Q: The target is the bacterial phage gp6-like head-tail connector protein.

Target sequence: MNGKPVSTEEFKKFLNLEGIDLDEDALELTLDAAISYCNKRNETEYTKDNCPKEVRLAILGLATHYFENRTGDASQSQTVVLKGVDRLLDIAREKISL

Starting minibinder: SMFGFEFRVDGKTVTQLGEDNIDDDDAEIDASVEIDEDNYFIVYIDGVEYPQDLSINDAKNQPSMVPMEDEDKDLSFLLMLFPNGTLRLIIAQ

Predicted complex (target, then binder):
Amino acid sequence: MNGKPVSTEEFKKFLNLEGIDLDEDALELTLDAAISYCNKRNETEYTKDNCPKEVRLAILGLATHYFENRTGDASQSQTVVLKGVDRLLDIAREKISL
Amino acid sequence: SMFGFEFRVDGKTVTQLGEDNIDDDDAEIDASVEIDEDNYFIVYIDGVEYPQDLSINDAKNQPSMVPMEDEDKDLSFLLMLFPNGTLRLIIAQ
């Protein structure tokens, strides 16, 4: 009913990790964190049915970043990554408002 | 339609490692990435050149990513470079 805007399987497919024995909990956790950020940033509960393509890009980009840095080492990389993500989220807001 | 591409960057050489249509449809897209003489990436999508404000040197200690759109083609994409030499391109159309 309220499907995720990007599924864990889509995220795995993007990362080219299908068939690899992975920490599935880590994948799902990083993806959900990315979805939460985008939902909060644009004040919208994105779902499979309402998610603009730019938001899907932002989710995938951010989730990939989180997954690659899931050991928790905070750095300036979050600032640079968030600029690209925020730009995509702003584009999505512009298209909805107009 | 959403497409994912993975590349390996080694010096000025970009080698494609994989591509997928992430959505469940029969859409196709022709995309590639090159590096110009100033070490900046150029994305090619369906024969159209999109120079990027992203250099091979922009991810020495952290990943970097740049978004771009071509509004006339209803095209949005994201180019991501990681310190380990992985380059990822996500295209939404």
């Amino acid at each position: 009913m309220n499907g995720k805007p990007v599924s864990t399987e889509e995220f795995k497919k993007f990362l080219n990790l299908e068939g690899i024995d992975l920490d599935e909990d880590a994948l799902e956790l990083t993806l959900d964190a990315a979805i939460s950020y985008c939902n909060k940033r644009n004040e919208t509960e994105y779902t499979k049915d309402n998610c603009p393509k730019e938001v899907r890009l932002a989710i995938l980009g951010l989730a990939t970043h989180y997954f690659e840095n899931r050991t928790g080492d905070a750095s300036q990389s979050q600032t640079v990554v968030l600029k690209g993500v925020d730009r995509l989220l702003d584009i999505a807001r512009e298209k909805i408002s107009l | 339609s959403m497409f994912g591409f993975e590349f390996r960057v080694d010096g000025k050489t970009v080698t494609q490692l994989g591509e997928d249509n992430i959505d469940d449809d029969d859409a196709e897209i022709d995309a590639s990435v090159e590096i110009d003489e100033d070490n900046y990436f150029i994305v090619y999508i369906d024969g159209v050149e999109y120079p990027q404000d992203l250099s091979i040197n922009d991810a020495k200690n952290q990943p970097s990513m740049v978004p771009m759109e071509d509004e006339d083609k209803d095209l949005s994409f994201l180019l991501m470079l990681f310190p380990n030499g992985t380059l990822r391109l996500i295209i939404a159309q």

A: All structures and binding outcomes here are computed predictions, not measurements.

Q: What happens if the binder gets L to T at position 78 and A to Y at position 92?

A: This design is predicted to diminish binding sharply. Originally, L78 touches target L88, and A92 sits against target K53 and L57. The variant cannot be placed reliably, so crowding by tyrosine or a mismatch with polar threonine remains conjecture.

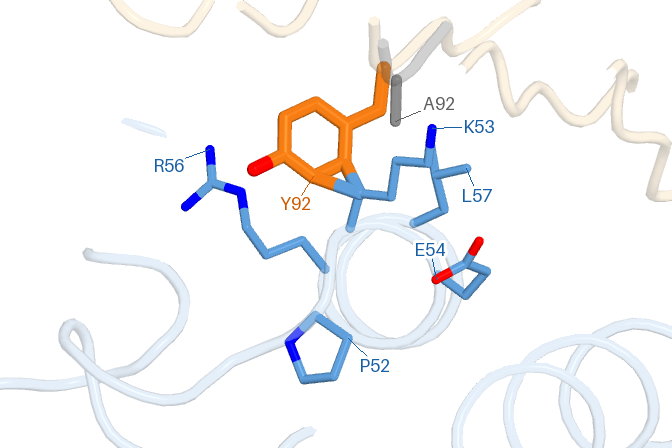
A to Y at position 92 near target K53 and L57, with the old side chain gray, the new orange and target residues blue. Each close-up shows one of several predicted models, with close polar atoms joined by dashes; the discussion ignores those that don't recur across predictions.

Q: What about I to V at position 22 with I to D at position 90?

A: Predicted binding again diminishes greatly, with no dependable pose. In the parent sequence, I22 meets target E10 and F14, while I90 covers target F14, L57 and L60. Burying a charge in that hydrophobic patch is plausibly costly, though neither replacement is isolated.

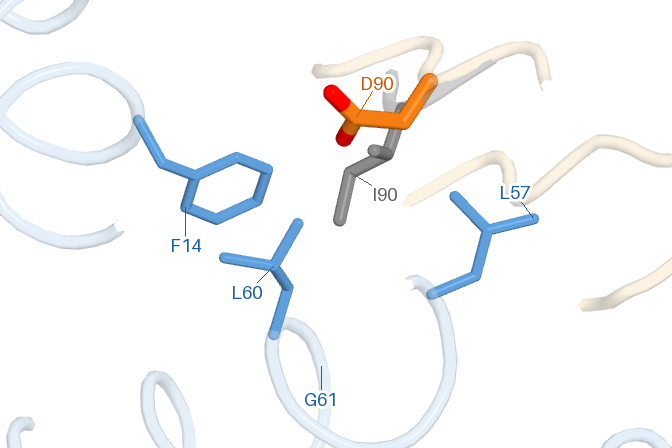
I to D at position 90, beside target F14, L57 and L60.

Q: And E to L at position 6 with D to V at position 20?

A: Together they are predicted to boost binding, and this becomes the parent sequence. E6 only grazes target N16, whereas L6 rests against target L17 and E18. V20 keeps the contact with target K13 and adds L17, and binder I22 gains a backbone hydrogen bond to K13. Nonpolar groups may suit this area better than acids.

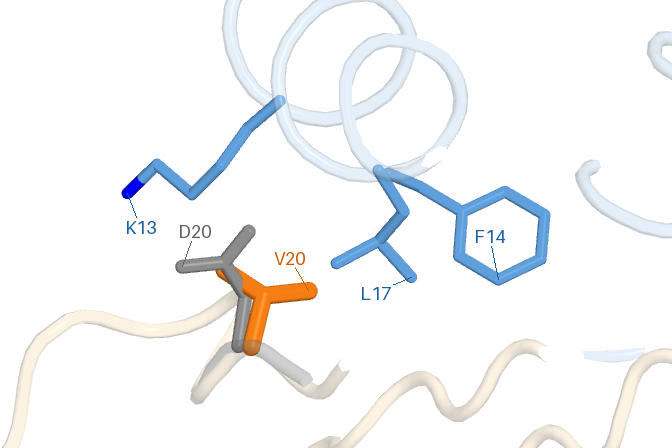
D to V at position 20, with target K13, F14 and L17.

Q: How do R to I at position 88 and L to G at position 89 fare?

A: They are predicted to diminish binding. I88 still touches target F14 and E18, but lacks arginine's hydrogen bond to the F14 backbone, salt bridge to E18 and contact with L15. Position 89 hardly meets the target, although glycine could loosen its strand.

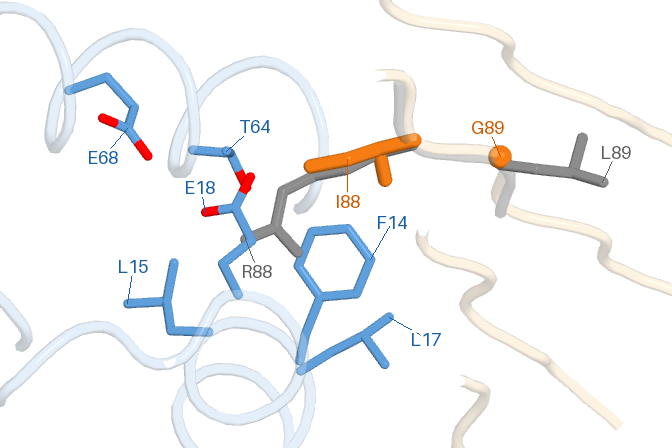
R to I at position 88 and L to G at position 89, near target F14, L15 and E18.

Q: What comes of L to F at position 78 and I to A at position 90?

A: The pair is predicted to boost binding and is carried forward. F78 trades target L88 for L57 and G61, while A90 gives up target L57 and L60 but keeps F14. The positions lie on neighboring strands, so alanine may make room for the ring.

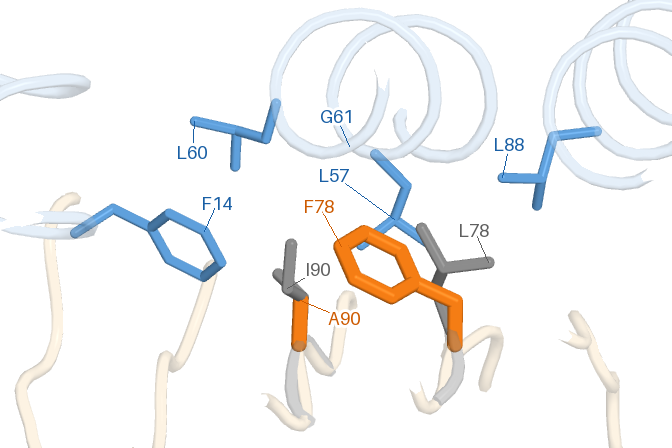
L to F at position 78 and I to A at position 90, among target F14, L57, G61 and L88.

Q: Next, D to Q at position 23 and L to F at position 89?

A: Predicted binding is essentially unchanged, so the parent sequence stays. In its loop, Q23 loses a salt bridge to target R56 but also removes a negative charge near target E10, effects that may cancel. Either residue at 89 only brushes target F14.

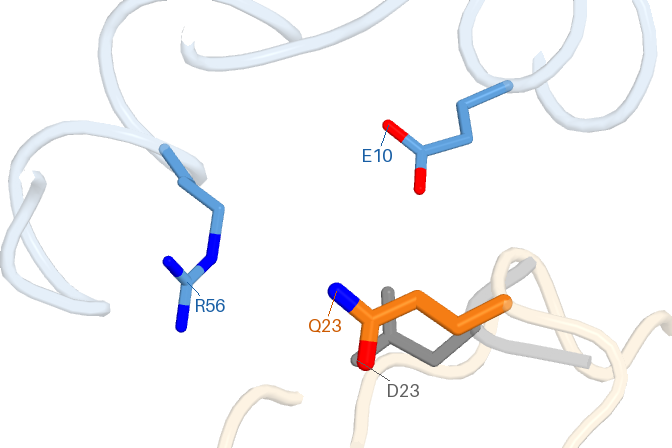
D to Q at position 23, with target E10 and R56.

Q: What about D to K at position 23 with D to W at position 74?

A: These are predicted to diminish binding severely. The parent's D23 and D74 form salt bridges with target R56 and K53, respectively. Neither new residue can do so, and lysine might repel R56, but without a trustworthy pose the cause is uncertain.

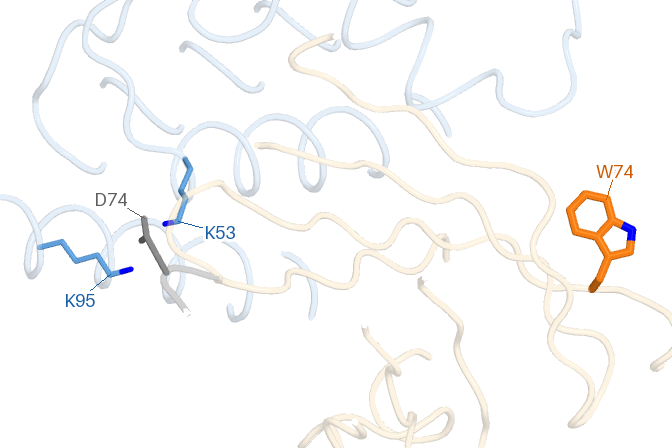
D to W at position 74 near target K53 and K95, with the variant laid onto the parent's pose.

Q: And L to K at position 6 with M to H at position 65?

A: Binding is predicted to diminish. K6 loses leucine's contacts with target L17 and E18. H65 retains target G84 and V85 but no longer reaches V81. Both replacements make a nonpolar contact site more polar, and either could be responsible.

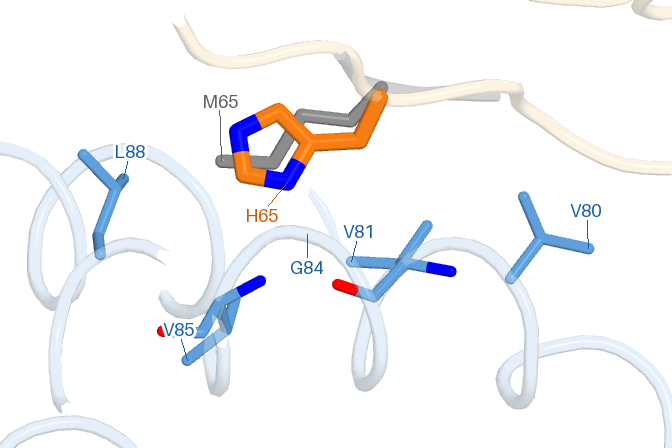
M to H at position 65, beside target V81, G84 and V85.

Q: What follows from G to A at position 18 and P to L at position 63?

A: This design is predicted to boost binding and becomes the parent sequence. Direct contacts explain little: A18 skims target N16 rather than L17, and L63 exchanges proline's packing against target H65 for glancing contacts with S77, V80 and V81. Binder Q62 now meets target Q76, so the loop may settle differently without proline. Meanwhile, binder L6 and V20 lose their packing against target L17.

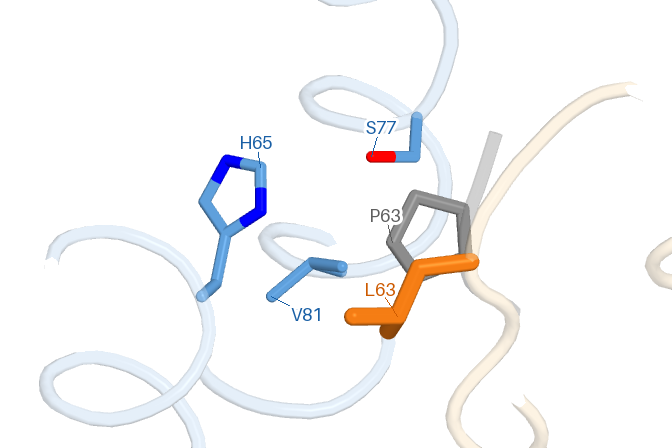
P to L at position 63, with target H65, S77 and V81.

Q: How about L to I at position 63 and M to A at position 65?

A: The combination is predicted to diminish binding. I63 makes closer contact with target V81, but A65 loses methionine's contacts with target G61, V81 and V85. Alanine is probably too short to reach those helices.

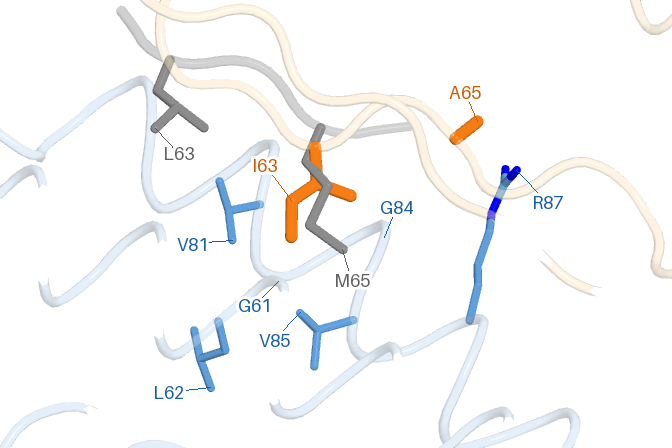
L to I at position 63 and M to A at position 65 near target G61, V81 and V85, with the old binder laid onto the new pose.

Q: And A to N at position 18 with V to T at position 20?

A: Predicted binding holds about level, and neither is kept. N18 adds a hydrogen bond to target N16, while T20 touches target K13 as valine does. The new bond may merely replace one with water.

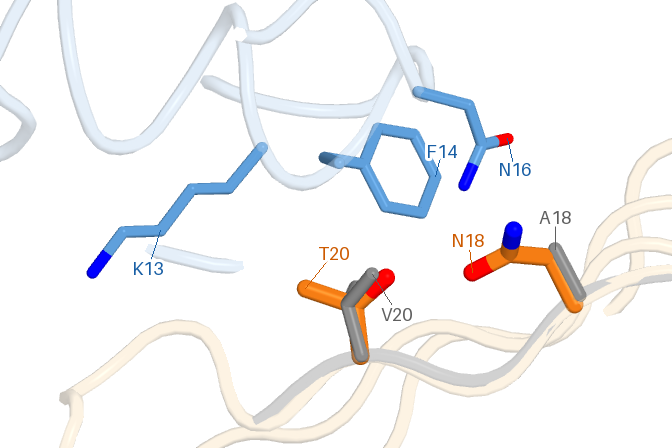
A to N at position 18 and V to T at position 20, near target K13 and N16.

Q: What do M to R at position 65 and R to Y at position 88 do?

A: They are predicted to diminish binding. Unlike methionine, R65 finds no lasting contact. Y88 still lies against target F14 and L15, reaches T64 and hydrogen bonds to E68, but forfeits arginine's bonds to N16 and the F14 and L15 backbones. Either loss could matter.

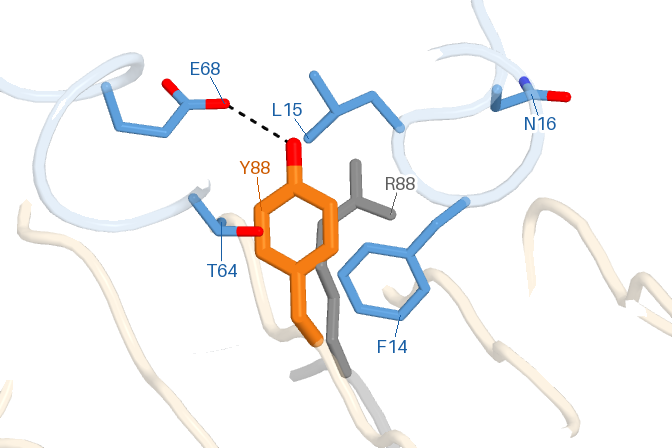
R to Y at position 88, among target F14, L15, N16, T64 and E68.

Q: What if D to Q at position 23 accompanies S to W at position 64?

A: Little change in binding is predicted, and the parent sequence stands. Q23 again sheds both the attraction to target R56 and the repulsion from E10. W64 leans on target V80, which serine scarcely reaches, without evident benefit.

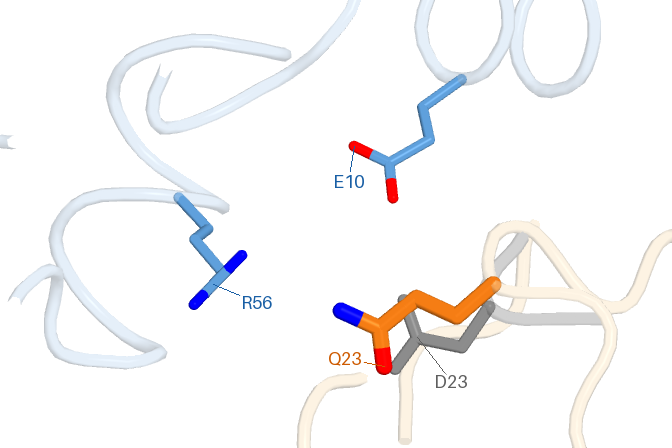
D to Q at position 23, beside target E10 and R56.

Q: And D to E at position 74 with F to Y at position 77?

A: This is predicted to diminish binding. E74 makes a backbone hydrogen bond to target K53 in place of the salt bridge, while either ring at 77 only grazes target L57. Side-chain length may matter at 74, though tyrosine could also contribute.

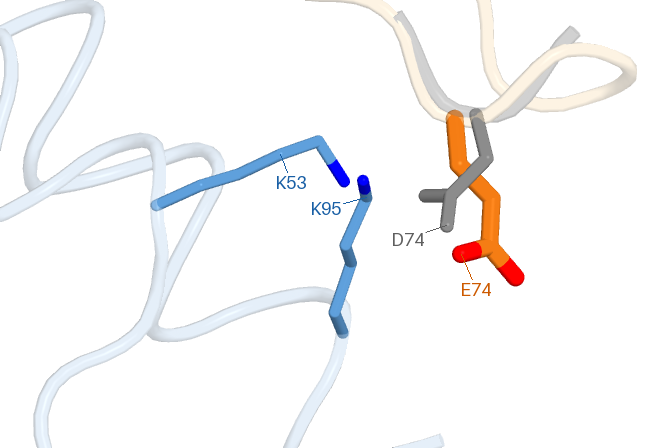
D to E at position 74, with target K53 and K95.

Q: How do Q to D at position 62 and L to T at position 63 compare?

A: Predicted binding is about the same, so neither is adopted. D62 preserves glutamine's contacts with target Q76 and S77, and T63 settles against target V81. This loop seems to tolerate polar residues.

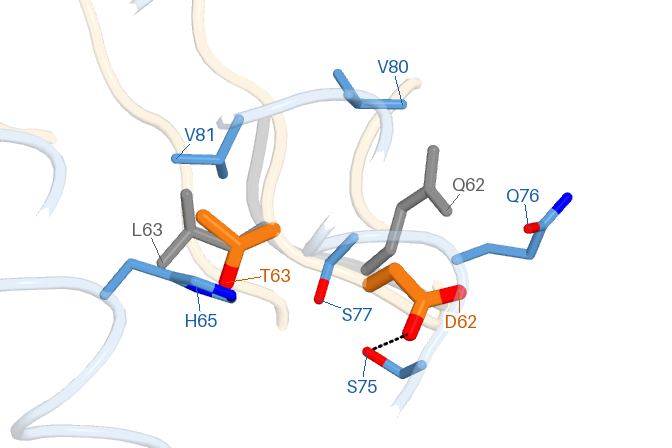
Q to D at position 62 and L to T at position 63, near target Q76, S77 and V81.

Q: What about F to H at position 82 and I to E at position 91?

A: They leave predicted binding roughly unchanged and are not retained. F82 lies against target T64 and E68, whereas H82 only skims E68, suggesting that this packing is dispensable. Position 91 has marginal contact with target L57 either way.

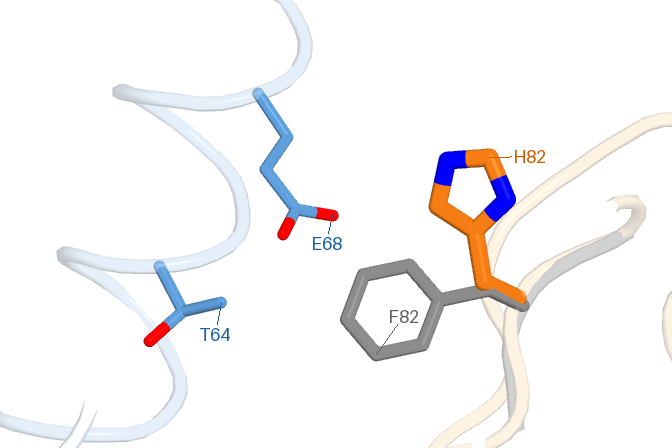
F to H at position 82, beside target T64 and E68.

Q: And N to L at position 61 with L to G at position 63?

A: No real shift in binding is predicted, so the parent sequence remains. Position 61 has no stable target contact before or after. G63 brushes target Q76 and V80, engaging as lightly as leucine, whose side chain therefore seems unnecessary.

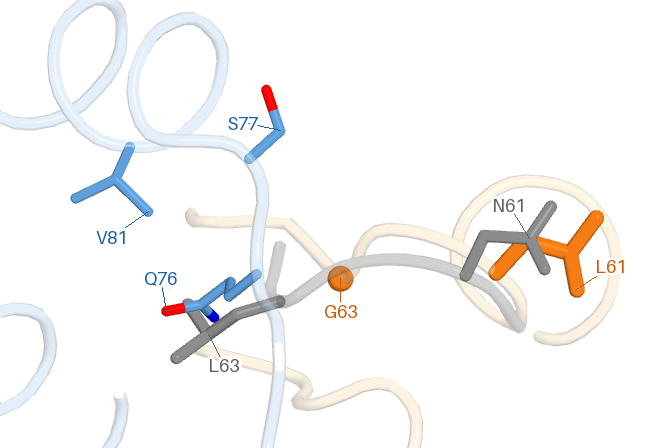
N to L at position 61 and L to G at position 63, with target Q76, S77 and V81.

Q: What happens with A to L at position 18 and L to I at position 63?

A: Binding is predicted to stay similar, and the design is set aside. L18 and I63 turn light touches into packing against target N16 and V81, respectively. Since I63 is tolerated here, A65 is the likelier liability in their earlier pairing.

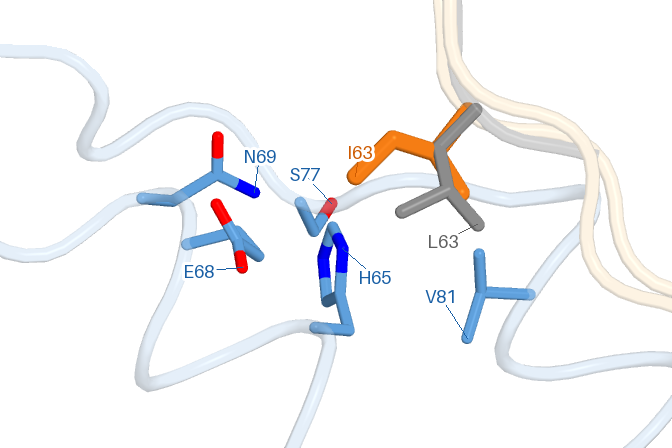
L to I at position 63, near target H65, S77 and V81.

Q: How about D to W at position 74 and Q to D at position 93?

A: These replacements are predicted to diminish binding. W74 touches target K95 and makes a backbone hydrogen bond to target K53, but the salt bridge disappears. D93, like glutamine, hardly reaches K53 and apparently cannot compensate.

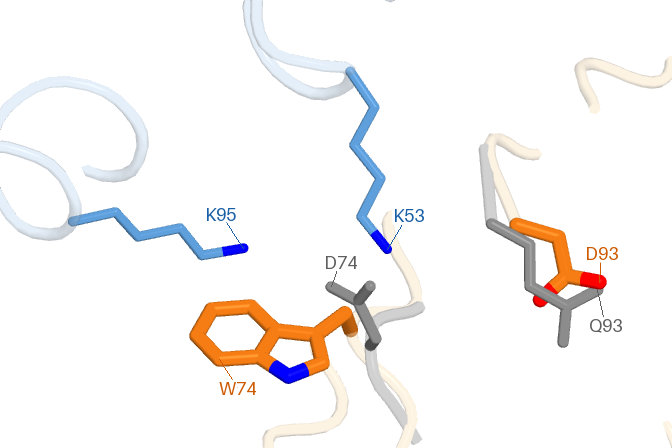
D to W at position 74 and Q to D at position 93, with target K53 and K95.

Q: Which design is best overall?

A: The one carrying L6, A18, V20, L63, F78 and A90. Together, these are predicted to boost binding greatly over the start, with a confidently modelled interface.

Its sequence: SMFGFLFRVDGKTVTQLAEVNIDDDDAEIDASVEIDEDNYFIVYIDGVEYPQDLSINDAKNQLSMVPMEDEDKDLSFFLMLFPNGTLRLAIAQ

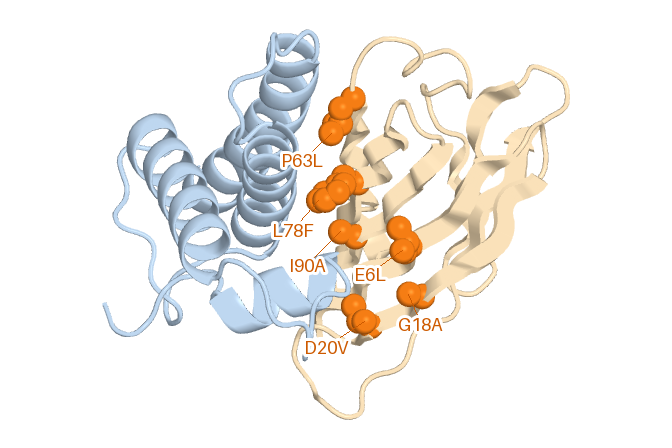
The whole final complex, with the target pale blue, the binder pale orange and side chains that differ from the start as orange spheres.

Q: What does this target want from a binder?

A: The predictions favor nonpolar strand residues laid across the target's helices. Binder F78 covers target F14, L57 and G61, alongside small alanines at 90 and 92. M65 reaches target G61, V81 and V85, and every design replacing it loses ground, suggesting a need for a long hydrophobic side chain. Binder M2, P67 and M80 extend this surface, though they are never varied.

Around that core, the predictions favor R88 for hydrogen bonds to target F14, L15 and N16, and D74 for its salt bridge to target K53. Nonpolar residues at binder positions 6 and 20 are jointly preferred to acids, while 18 and 63 accept varied side chains.

They argue against an acid at 90, threonine at 78 paired with a bulky residue at 92, short or polar residues at 65, and replacing D74 or R88, especially when W74 comes with K23. Because the replacements all come in pairs, each single-position preference remains an inference.